The target is a DUF4158 domain-containing protein, possibly just one domain of it.

Target sequence: MRRTPTISPLKPDQRSFLRRLNQVDGEYLMATGLRDKLAACALVQIGYARRHPVFPHHFVIAAAGEYYLDRIMRAD

Starting nanobody, numbered sequentially rather than by an antibody scheme: QVQLQESGGGLVQAGGSLRLSCAASGSVTSKDSMGWYRQAPGKQREFVAISRLSHIALAGSVKGRFTISRDNAKNTVYLQMNSLEPEDTAVYYCNVIKGLDQYWGQGTQVTVSA

Here is the predicted structure of the unmutated complex.
């Protein structure tokens, strides 16, 4: 039986930052420190967050990121 | 929904000053970005200045000459333009970034004569 690859879970730092973006509900949140900046960049690469057009360390959640969090909450 | 009203453009001699204003209607807060872009004839629109919370950024070409400030109670952003040069001639557009959305004013003409 052959299975297609599933979407891998986010790394802990990435999931933590994504949850913080979700808690501010459509507002930009600044990534401070290297850990958050790397997590935010990874989230932008996969389309779960968007970077502010001018402030490079300000990020906002995208619809795909909200959907990911909804999925993992339902899987409890 | 955000609507933007710009004012303060005009004609000024090189070395002079102008102050642009942009009032936003609707639900704009200090967590939303307000700023200015400009477009000269035959050129692409370019960034000038932006403010969000306590964060400010200015284009390198205007640093030391332009200052951005904001009155959050009036949802109004200001661009103080000093030491104006003919190269600053452009239509200046107010911009608001609210989450994933952007809003633009109609623009105000700034003309700097030699």
């Amino acid at each position: 039986m052959r299975r297609t690859p599933t979407i891998s879970p986010l790394k802990p730092d990435q999931r933590s930052f994504l949850r913080r973006l979700n808690q501010v509900d459509g507002e930009y949140l600044m990534a401070t420190g290297l850990r958050d900046k790397l997590a935010a960049c990874a989230l932008v690469q996969i389309g779960y967050a968007r970077r502010h057009p001018v402030f490079p360390h300000h990020f906002v959640i995208a619809a795909a990121g909200e959907y990911y969090l909804d999925r993992i909450m339902r899987a409890d | 929904q955000v609507q933007l009203q710009e004012s303060g453009g005009g004609l000024v001699q090189a070395g002079g000053s102008l102050r642009l204003s942009c009032a936003a209607s609707g639900s704009v807060t200090s967590k939303d970005s307000m700023g200015w872009y400009r477009q000269a004839p035959g050129k692409q629109r370019e960034f000038v200045a932006i403010s969000r919370l306590s964060h400010i950024a200015l284009a390198g070409s205007v640093k030391g000459r332009f200052t951005i400030s904001r009155d959050n109670a009036k949802n109004t952003v200001y661009l103080q333009m000093n030491s104006l040069e003919p190269e600053d001639t452009a239509v200046y557009y107010c911009n608001v970034i609210k989450g994933l959305d952007q809003y633009w004013g109609q623009g105000t003409q700034v003309t700097v004569s030699a």

All the structures and binding outcomes here are computer predictions, not measurements.

Problem: In the nanobody's CDR2 loop, Ile50 rests against the target's Val54 and Phe55, and His55 against its Met30, Phe55 and His58. What does Ile50→Leu + His55→Tyr do?

Solution: Predicted binding is about the same, so the starting design stays. Both new side chains keep the old partners, plausibly because one greasy chain replaces another and one ring replaces another.

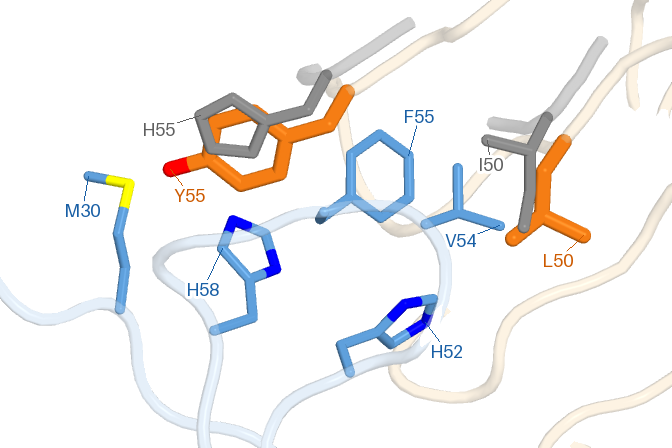
Ile50→Leu + His55→Tyr near the target's Met30, Val54, Phe55 and His58, with old side chains gray, new ones orange and target residues blue. These views use one predicted model apiece and draw its polar contacts as dashes; a bond that most other predictions lack is treated as absent in the text.

Problem: Ile56 in CDR2 grazes the target's Phe55, while Leu100 in CDR3 lies against its Arg50 and Val60. How does Ile56→Leu + Leu100→Asn fare?

Solution: This variant is a poorer predicted binder. Leu56 remains marginal. Asn100 hydrogen-bonds to the target's Arg50 and Ile61 backbone but loses Val60, and those bonds may not repay the loss of hydrophobic contact.

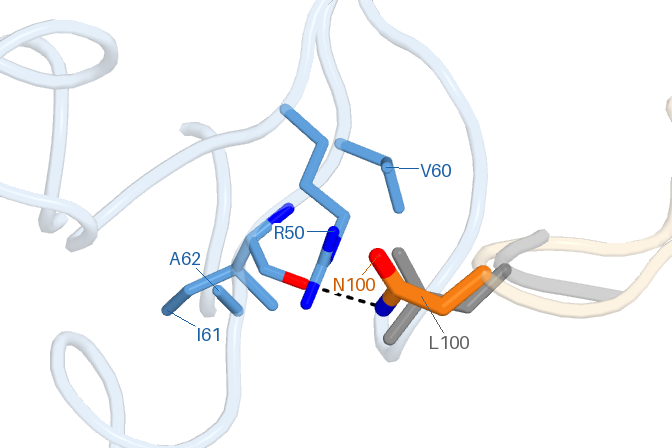
Leu100→Asn beside the target's Arg50, Val60 and Ile61.

Problem: Ser33 in CDR1 hydrogen-bonds to the target's His52, Ala57 brushes its Val54 and Phe55, and Leu100 meets its Arg50 and Val60. What about Ser33→Pro + Ala57→Ser + Leu100→Ile?

Solution: The result is a much poorer predicted binder, with no reliable placement on the target. Proline cannot supply serine's hydrogen bond and constrains the backbone, making it a suspect, though the three substitutions are not separated.

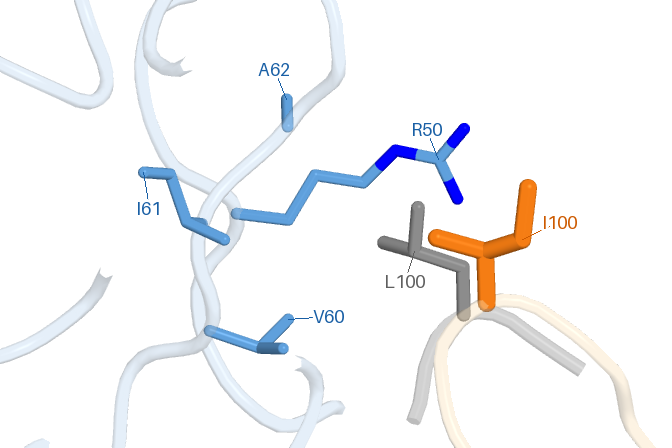
Leu100→Ile, overlaid on the earlier design's pose, near the target's Arg50, Val60 and Ala62.

Problem: Ile97 in CDR3 sits against the target's Tyr28, His52 and Pro53. What happens with Ile97→Val?

Solution: It makes a poorer predicted binder. Valine is one carbon smaller but reaches the same three residues, so the contacts do not explain the drop.

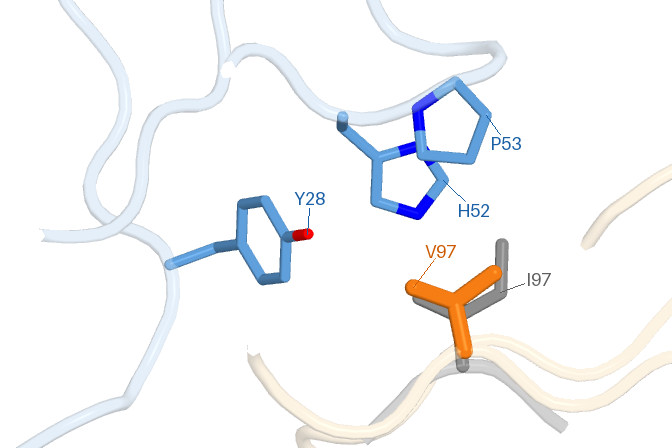
Ile97→Val against the target's Tyr28, His52 and Pro53.

Problem: Ile50 touches the target's Val54 and Phe55, His55 touches its Met30, Phe55 and His58, and the backbone of Gly99 hydrogen-bonds to its Tyr28. What comes of Ile50→Met + His55→Leu + Gly99→Arg?

Solution: This is a better predicted binder and becomes the best design so far. Met50 keeps both partners, while Leu55 retains only Phe55. Arg99 preserves the Tyr28 bond, forms salt bridges with the target's Asp25 and Glu27, hydrogen-bonds to the Asp25 backbone and lies along Gly26 and Glu27.

A positive charge suits this acidic loop and probably contributes, though it arrives with two other substitutions. There are apparent costs too: the nanobody's Lys31 loses its salt bridge to Glu27, and its Asp32 now sits near that like charge.

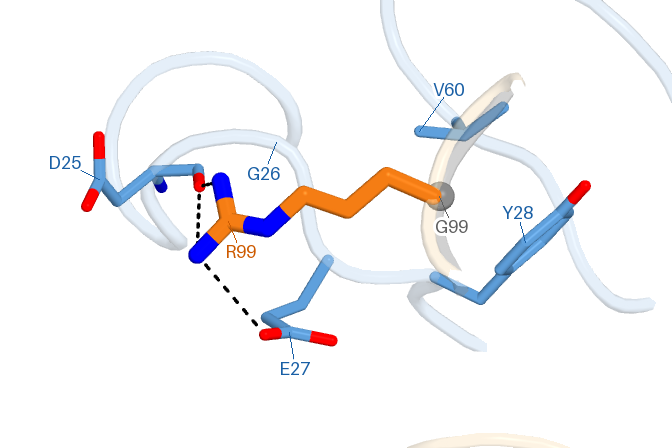
Gly99→Arg beside the target's Asp25, Gly26, Glu27 and Tyr28.

Problem: Met50 now lies against the target's Val54 and Phe55. What does Met50→Val do?

Solution: Valine gives a far poorer predicted binder. It touches the same two residues, but its short, branched side chain may fill the space less snugly than long, flexible methionine.

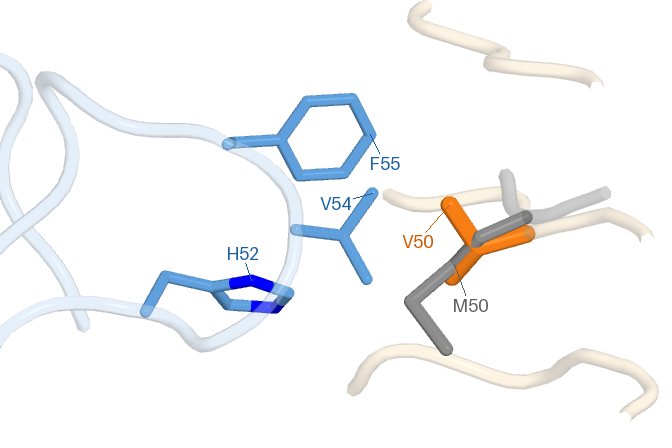
Met50→Val near the target's Val54 and Phe55.

Problem: Lys31 touches the target's Glu27, Met50 meets its Val54 and Phe55, and Arg99 pairs with its Asp25 and Glu27. How does Lys31→Arg + Met50→Trp + Arg99→Met compare?

Solution: It is a much poorer predicted binder, and its position on the target is uncertain. Methionine cannot make Arg99's salt bridges, and tryptophan may be too bulky at position 50. Either could be responsible.

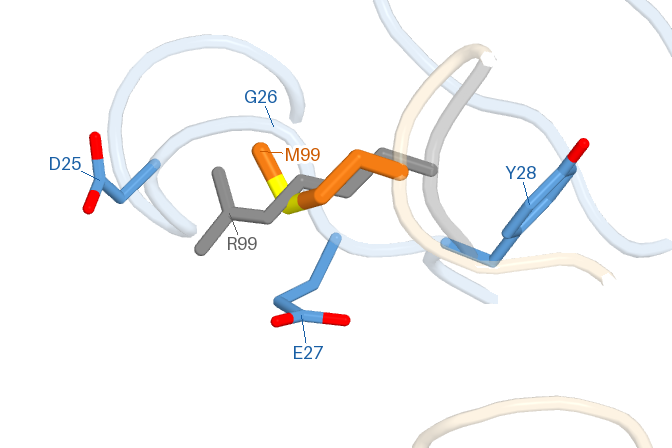
Arg99→Met, overlaid on the earlier design's pose, by the target's Asp25, Glu27 and Tyr28.

Problem: Lys31 and Arg99 both contact the target's acidic loop, and Leu55 leans on its Phe55. What follows from Lys31→Glu + Leu55→Lys + Arg99→Glu?

Solution: A far poorer predicted binder emerges, without a trustworthy bound arrangement. The two glutamates would face the target's Asp25 and Glu27, so repulsion is a likely factor. Lys55 also brings a charge to a hydrophobic contact.

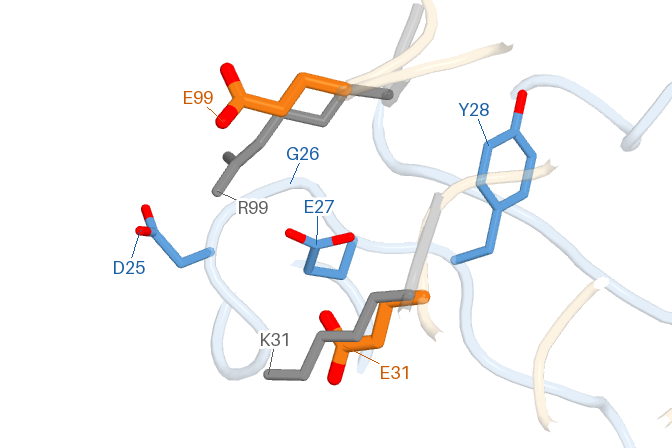
Arg99→Glu + Lys31→Glu, overlaid on the earlier design's pose, near the target's Asp25 and Glu27.

Problem: Ser33 hydrogen-bonds to the target's His52, and Arg99 bridges its Asp25 and Glu27. What is the effect of Ser33→Asn + Arg99→Ser?

Solution: The pair makes a much poorer predicted binder that has no dependable docking position. Serine lacks arginine's reach and charge, while asparagine may not reproduce the geometry of the His52 bond.

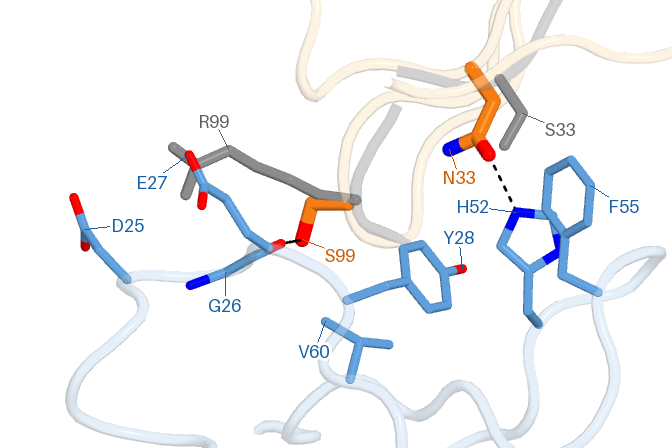
Arg99→Ser + Ser33→Asn near the target's Asp25, Glu27, Tyr28 and His52.

Problem: In the best design so far, Ile97 touches the target's Tyr28 and Pro53. What does Ile97→Val do in this setting?

Solution: Here it yields a better predicted binder and is carried forward. Val97 keeps both contacts, and the nanobody's Arg52 loses a hydrogen bond to the target's His58, neither of which explains the gain. The same substitution hurt the starting design, so its effect appears to depend on the substitutions at 50, 55 and 99.

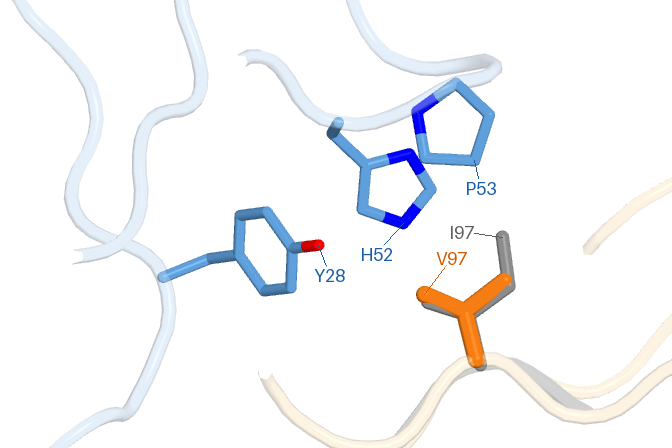
Ile97→Val beside the target's Tyr28, His52 and Pro53.

Problem: Leu55 contacts the target's Phe55 and His58, Val97 its Tyr28 and Pro53, and Leu100 its Arg50, Val60 and Ala62. What about Leu55→Phe + Val97→Asp + Leu100→Gln?

Solution: This variant is a far poorer predicted binder and cannot be placed with confidence. Two hydrophobic contacts turn polar at once, and burying aspartate against the rings of Tyr28 and Pro53 could be especially costly.

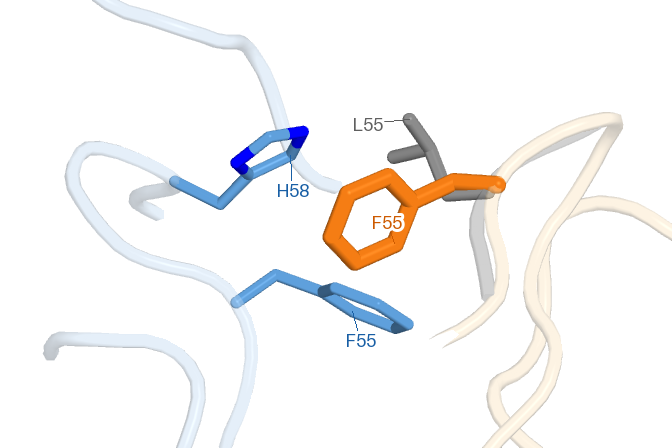
Leu55→Phe, overlaid on the earlier design's pose, near the target's Phe55 and His58.

Problem: Ser51 and Ile56 only skim the target's Phe55, while Arg99 pairs with its Asp25 and Glu27. How does Ser51→Glu + Ile56→Leu + Arg99→Phe fare?

Solution: Again the variant is a much poorer predicted binder, with no convincing fit to the target. Phenylalanine offers the acidic loop no charge partner, although the new glutamate could also be disruptive.

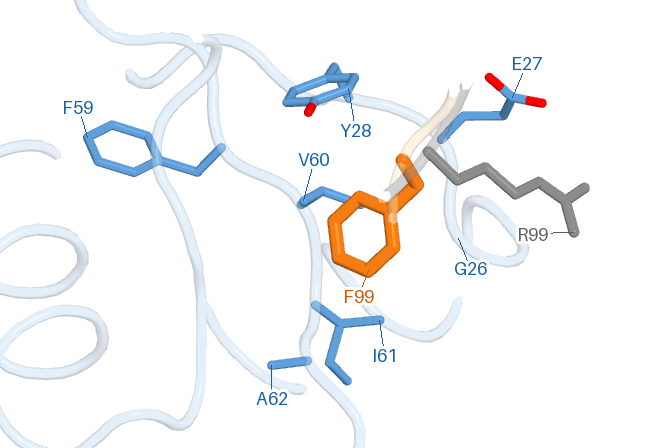
Arg99→Phe, overlaid on the earlier design's pose, near the target's Gly26, Glu27, Tyr28 and Val60.

Problem: Leu53 and Ser54 in CDR2 make no consistent contact with the target. What happens with Leu53→Asp + Ser54→Gly?

Solution: The outcome is a poorer predicted binder. Neither new residue engages the target, but the nanobody's Lys31 loses contact with the target's Glu27. The effect may be indirect, perhaps through loop shape or flexibility.

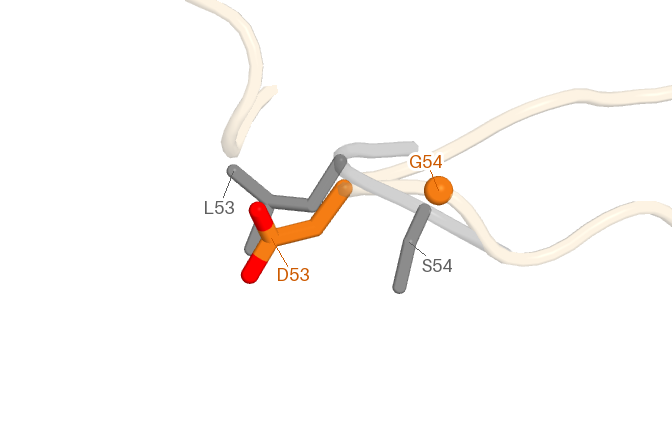
Leu53→Asp + Ser54→Gly, with no target residue close enough to draw.

Problem: Arg52 in CDR2 now touches only the target's Phe55, and Leu100 meets its Arg50, Val60 and Ala62. What does Arg52→Phe + Leu100→Ile do?

Solution: Together they give a better predicted binder, which becomes the best design so far. Phe52 nestles among the target's Tyr28, His52, Phe55 and His58. Ile100 keeps leucine's partners, and Val97 gains contact with the target's His52. An aromatic ring amid four others is a plausible source of the gain, but Ile100 may share the credit.

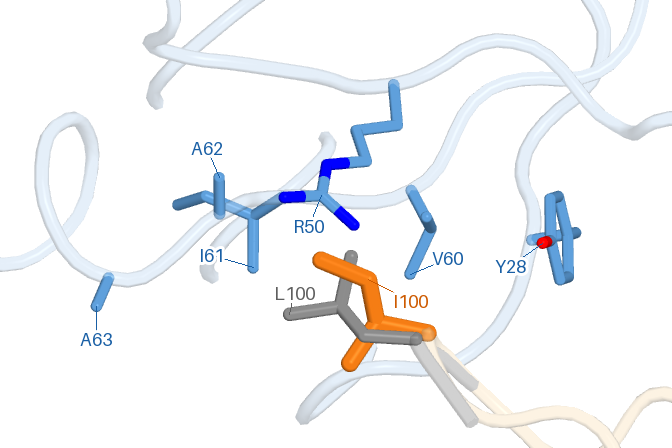
Leu100→Ile near the target's Arg50, Val60 and Ala62.

Problem: Val97 sits against the target's Tyr28, His52 and Pro53. What comes of Val97→Trp?

Solution: Tryptophan makes this a far poorer predicted binder. It adds a hydrogen bond to the target's Tyr28 but loses His52. Arg99 also loses both salt bridges, even as Lys31 regains one with the target's Glu27 and Asp32 is no longer near that charge. The large ring probably pushes CDR3 out of position.

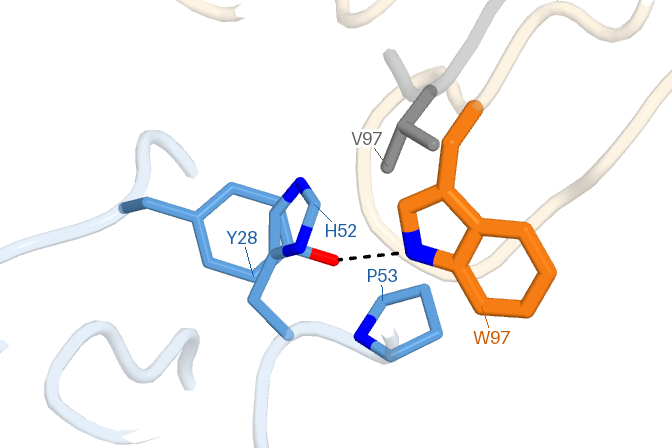
Val97→Trp against the target's Tyr28, His52 and Pro53.

Problem: Ser33 bonds to the target's His52, Ala57 rests on its Phe55, and Arg99 engages its acidic loop. How does Ser33→Ile + Ala57→Ser + Arg99→Ile compare?

Solution: It is a much poorer predicted binder, lacking any well-defined bound position. Isoleucine side chains can provide neither the hydrogen bond nor the salt bridges, so the loss of those polar links is a likely cause.

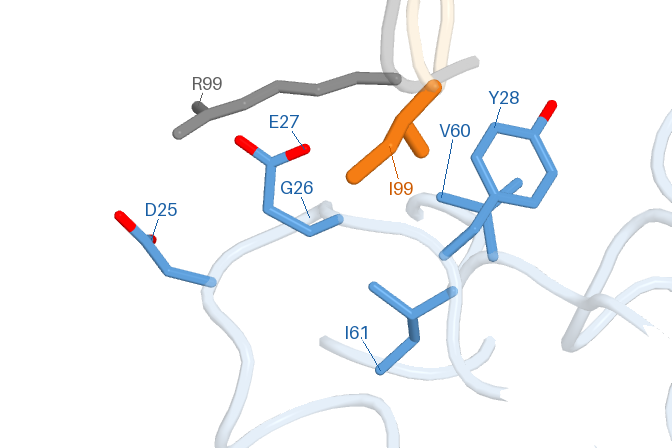
Arg99→Ile, overlaid on the earlier design's pose, by the target's Asp25, Glu27 and Tyr28.

Problem: Phe52 sits among the target's Tyr28, His52, Phe55 and His58, Leu55 touches its Phe55, and Ile100 meets its Arg50, Val60 and Ala62. What about Phe52→Arg + Leu55→Tyr + Ile100→Leu?

Solution: This combination is a far poorer predicted binder. Arg52 hydrogen-bonds to the target's Tyr28 backbone and His58, and Tyr55 adds its Met30 and His58. However, position 52 loses the target's His52 and position 100 loses Ala62. Close nonpolar fit may matter more here than extra hydrogen bonds.

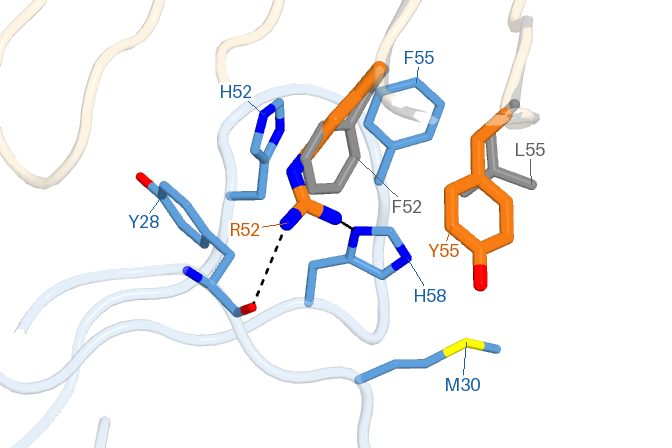
Phe52→Arg + Leu55→Tyr near the target's Tyr28, Met30, His52, Phe55 and His58.

Problem: Met50 touches the target's Val54 and Phe55, Phe52 occupies its aromatic cluster, and Arg99 pairs with its Asp25 and Glu27. What follows from Met50→Ile + Phe52→Arg + Arg99→Gly?

Solution: Restoring these starting residues produces a much poorer predicted binder. Ile50 keeps its partners, but Arg52 touches only the target's Phe55, and Gly99 retains just the backbone bond to Tyr28. Ala57 and Val97 also lose contacts. Lys31's renewed salt bridge with the target's Glu27 apparently cannot compensate.

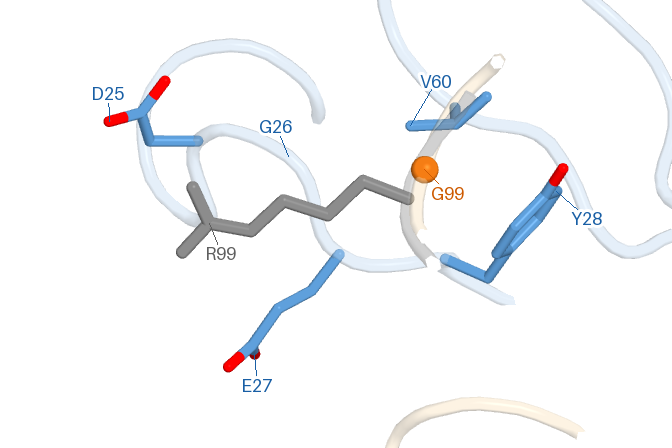
Arg99→Gly beside the target's Asp25, Gly26, Glu27 and Tyr28.

The best design overall carries Ile50→Met + Arg52→Phe + His55→Leu + Ile97→Val + Gly99→Arg + Leu100→Ile. It is a far better predicted binder than the start, with a confidently modelled interface.

Final sequence: QVQLQESGGGLVQAGGSLRLSCAASGSVTSKDSMGWYRQAPGKQREFVAMSFLSLIALAGSVKGRFTISRDNAKNTVYLQMNSLEPEDTAVYYCNVVKRIDQYWGQGTQVTVSA

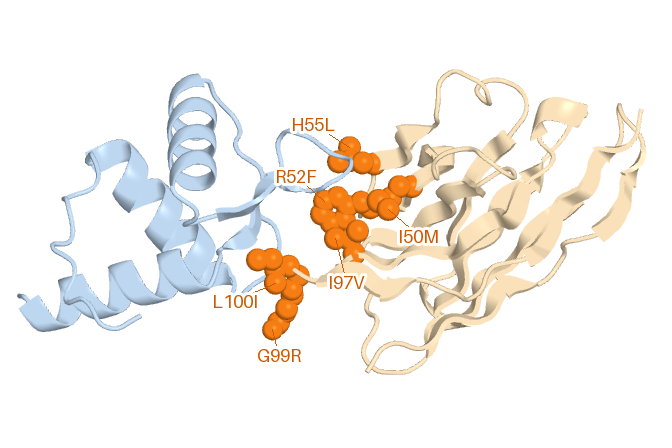
The final complex, with the target pale blue, the nanobody pale orange and side chains that differ from the start as orange spheres.

For this target, the predictions favor a positive charge at the acidic loop and well-fitted hydrophobic side chains nearby. Nanobody Arg99 reaches the target's Asp25 and Glu27, and every variant replacing it is a much poorer predicted binder, though each carries other substitutions too. Phe52 suits the cluster of the target's Tyr28, His52, Phe55 and His58. Ser33 supplies a small hydrogen-bonding partner for that histidine at 52, and no variant replacing it docks reliably.

Among the nonpolar contacts, the predictions favor methionine over valine at nanobody position 50, which joins framework Phe47 against the target's Val54. Leu55 and Ala57 help cover the target's Phe55. Position 97 wants a compact hydrophobic residue against Tyr28 and Pro53, with the choice of valine or isoleucine depending on context, and Ile100 suits the patch around the target's Val60.

The predictions argue against acidic side chains at nanobody positions 31 and 99, bulk or charge at 97, and polar residues at 100. They also suggest caution with 53 and 54, which appear to matter even without steady contact with the target.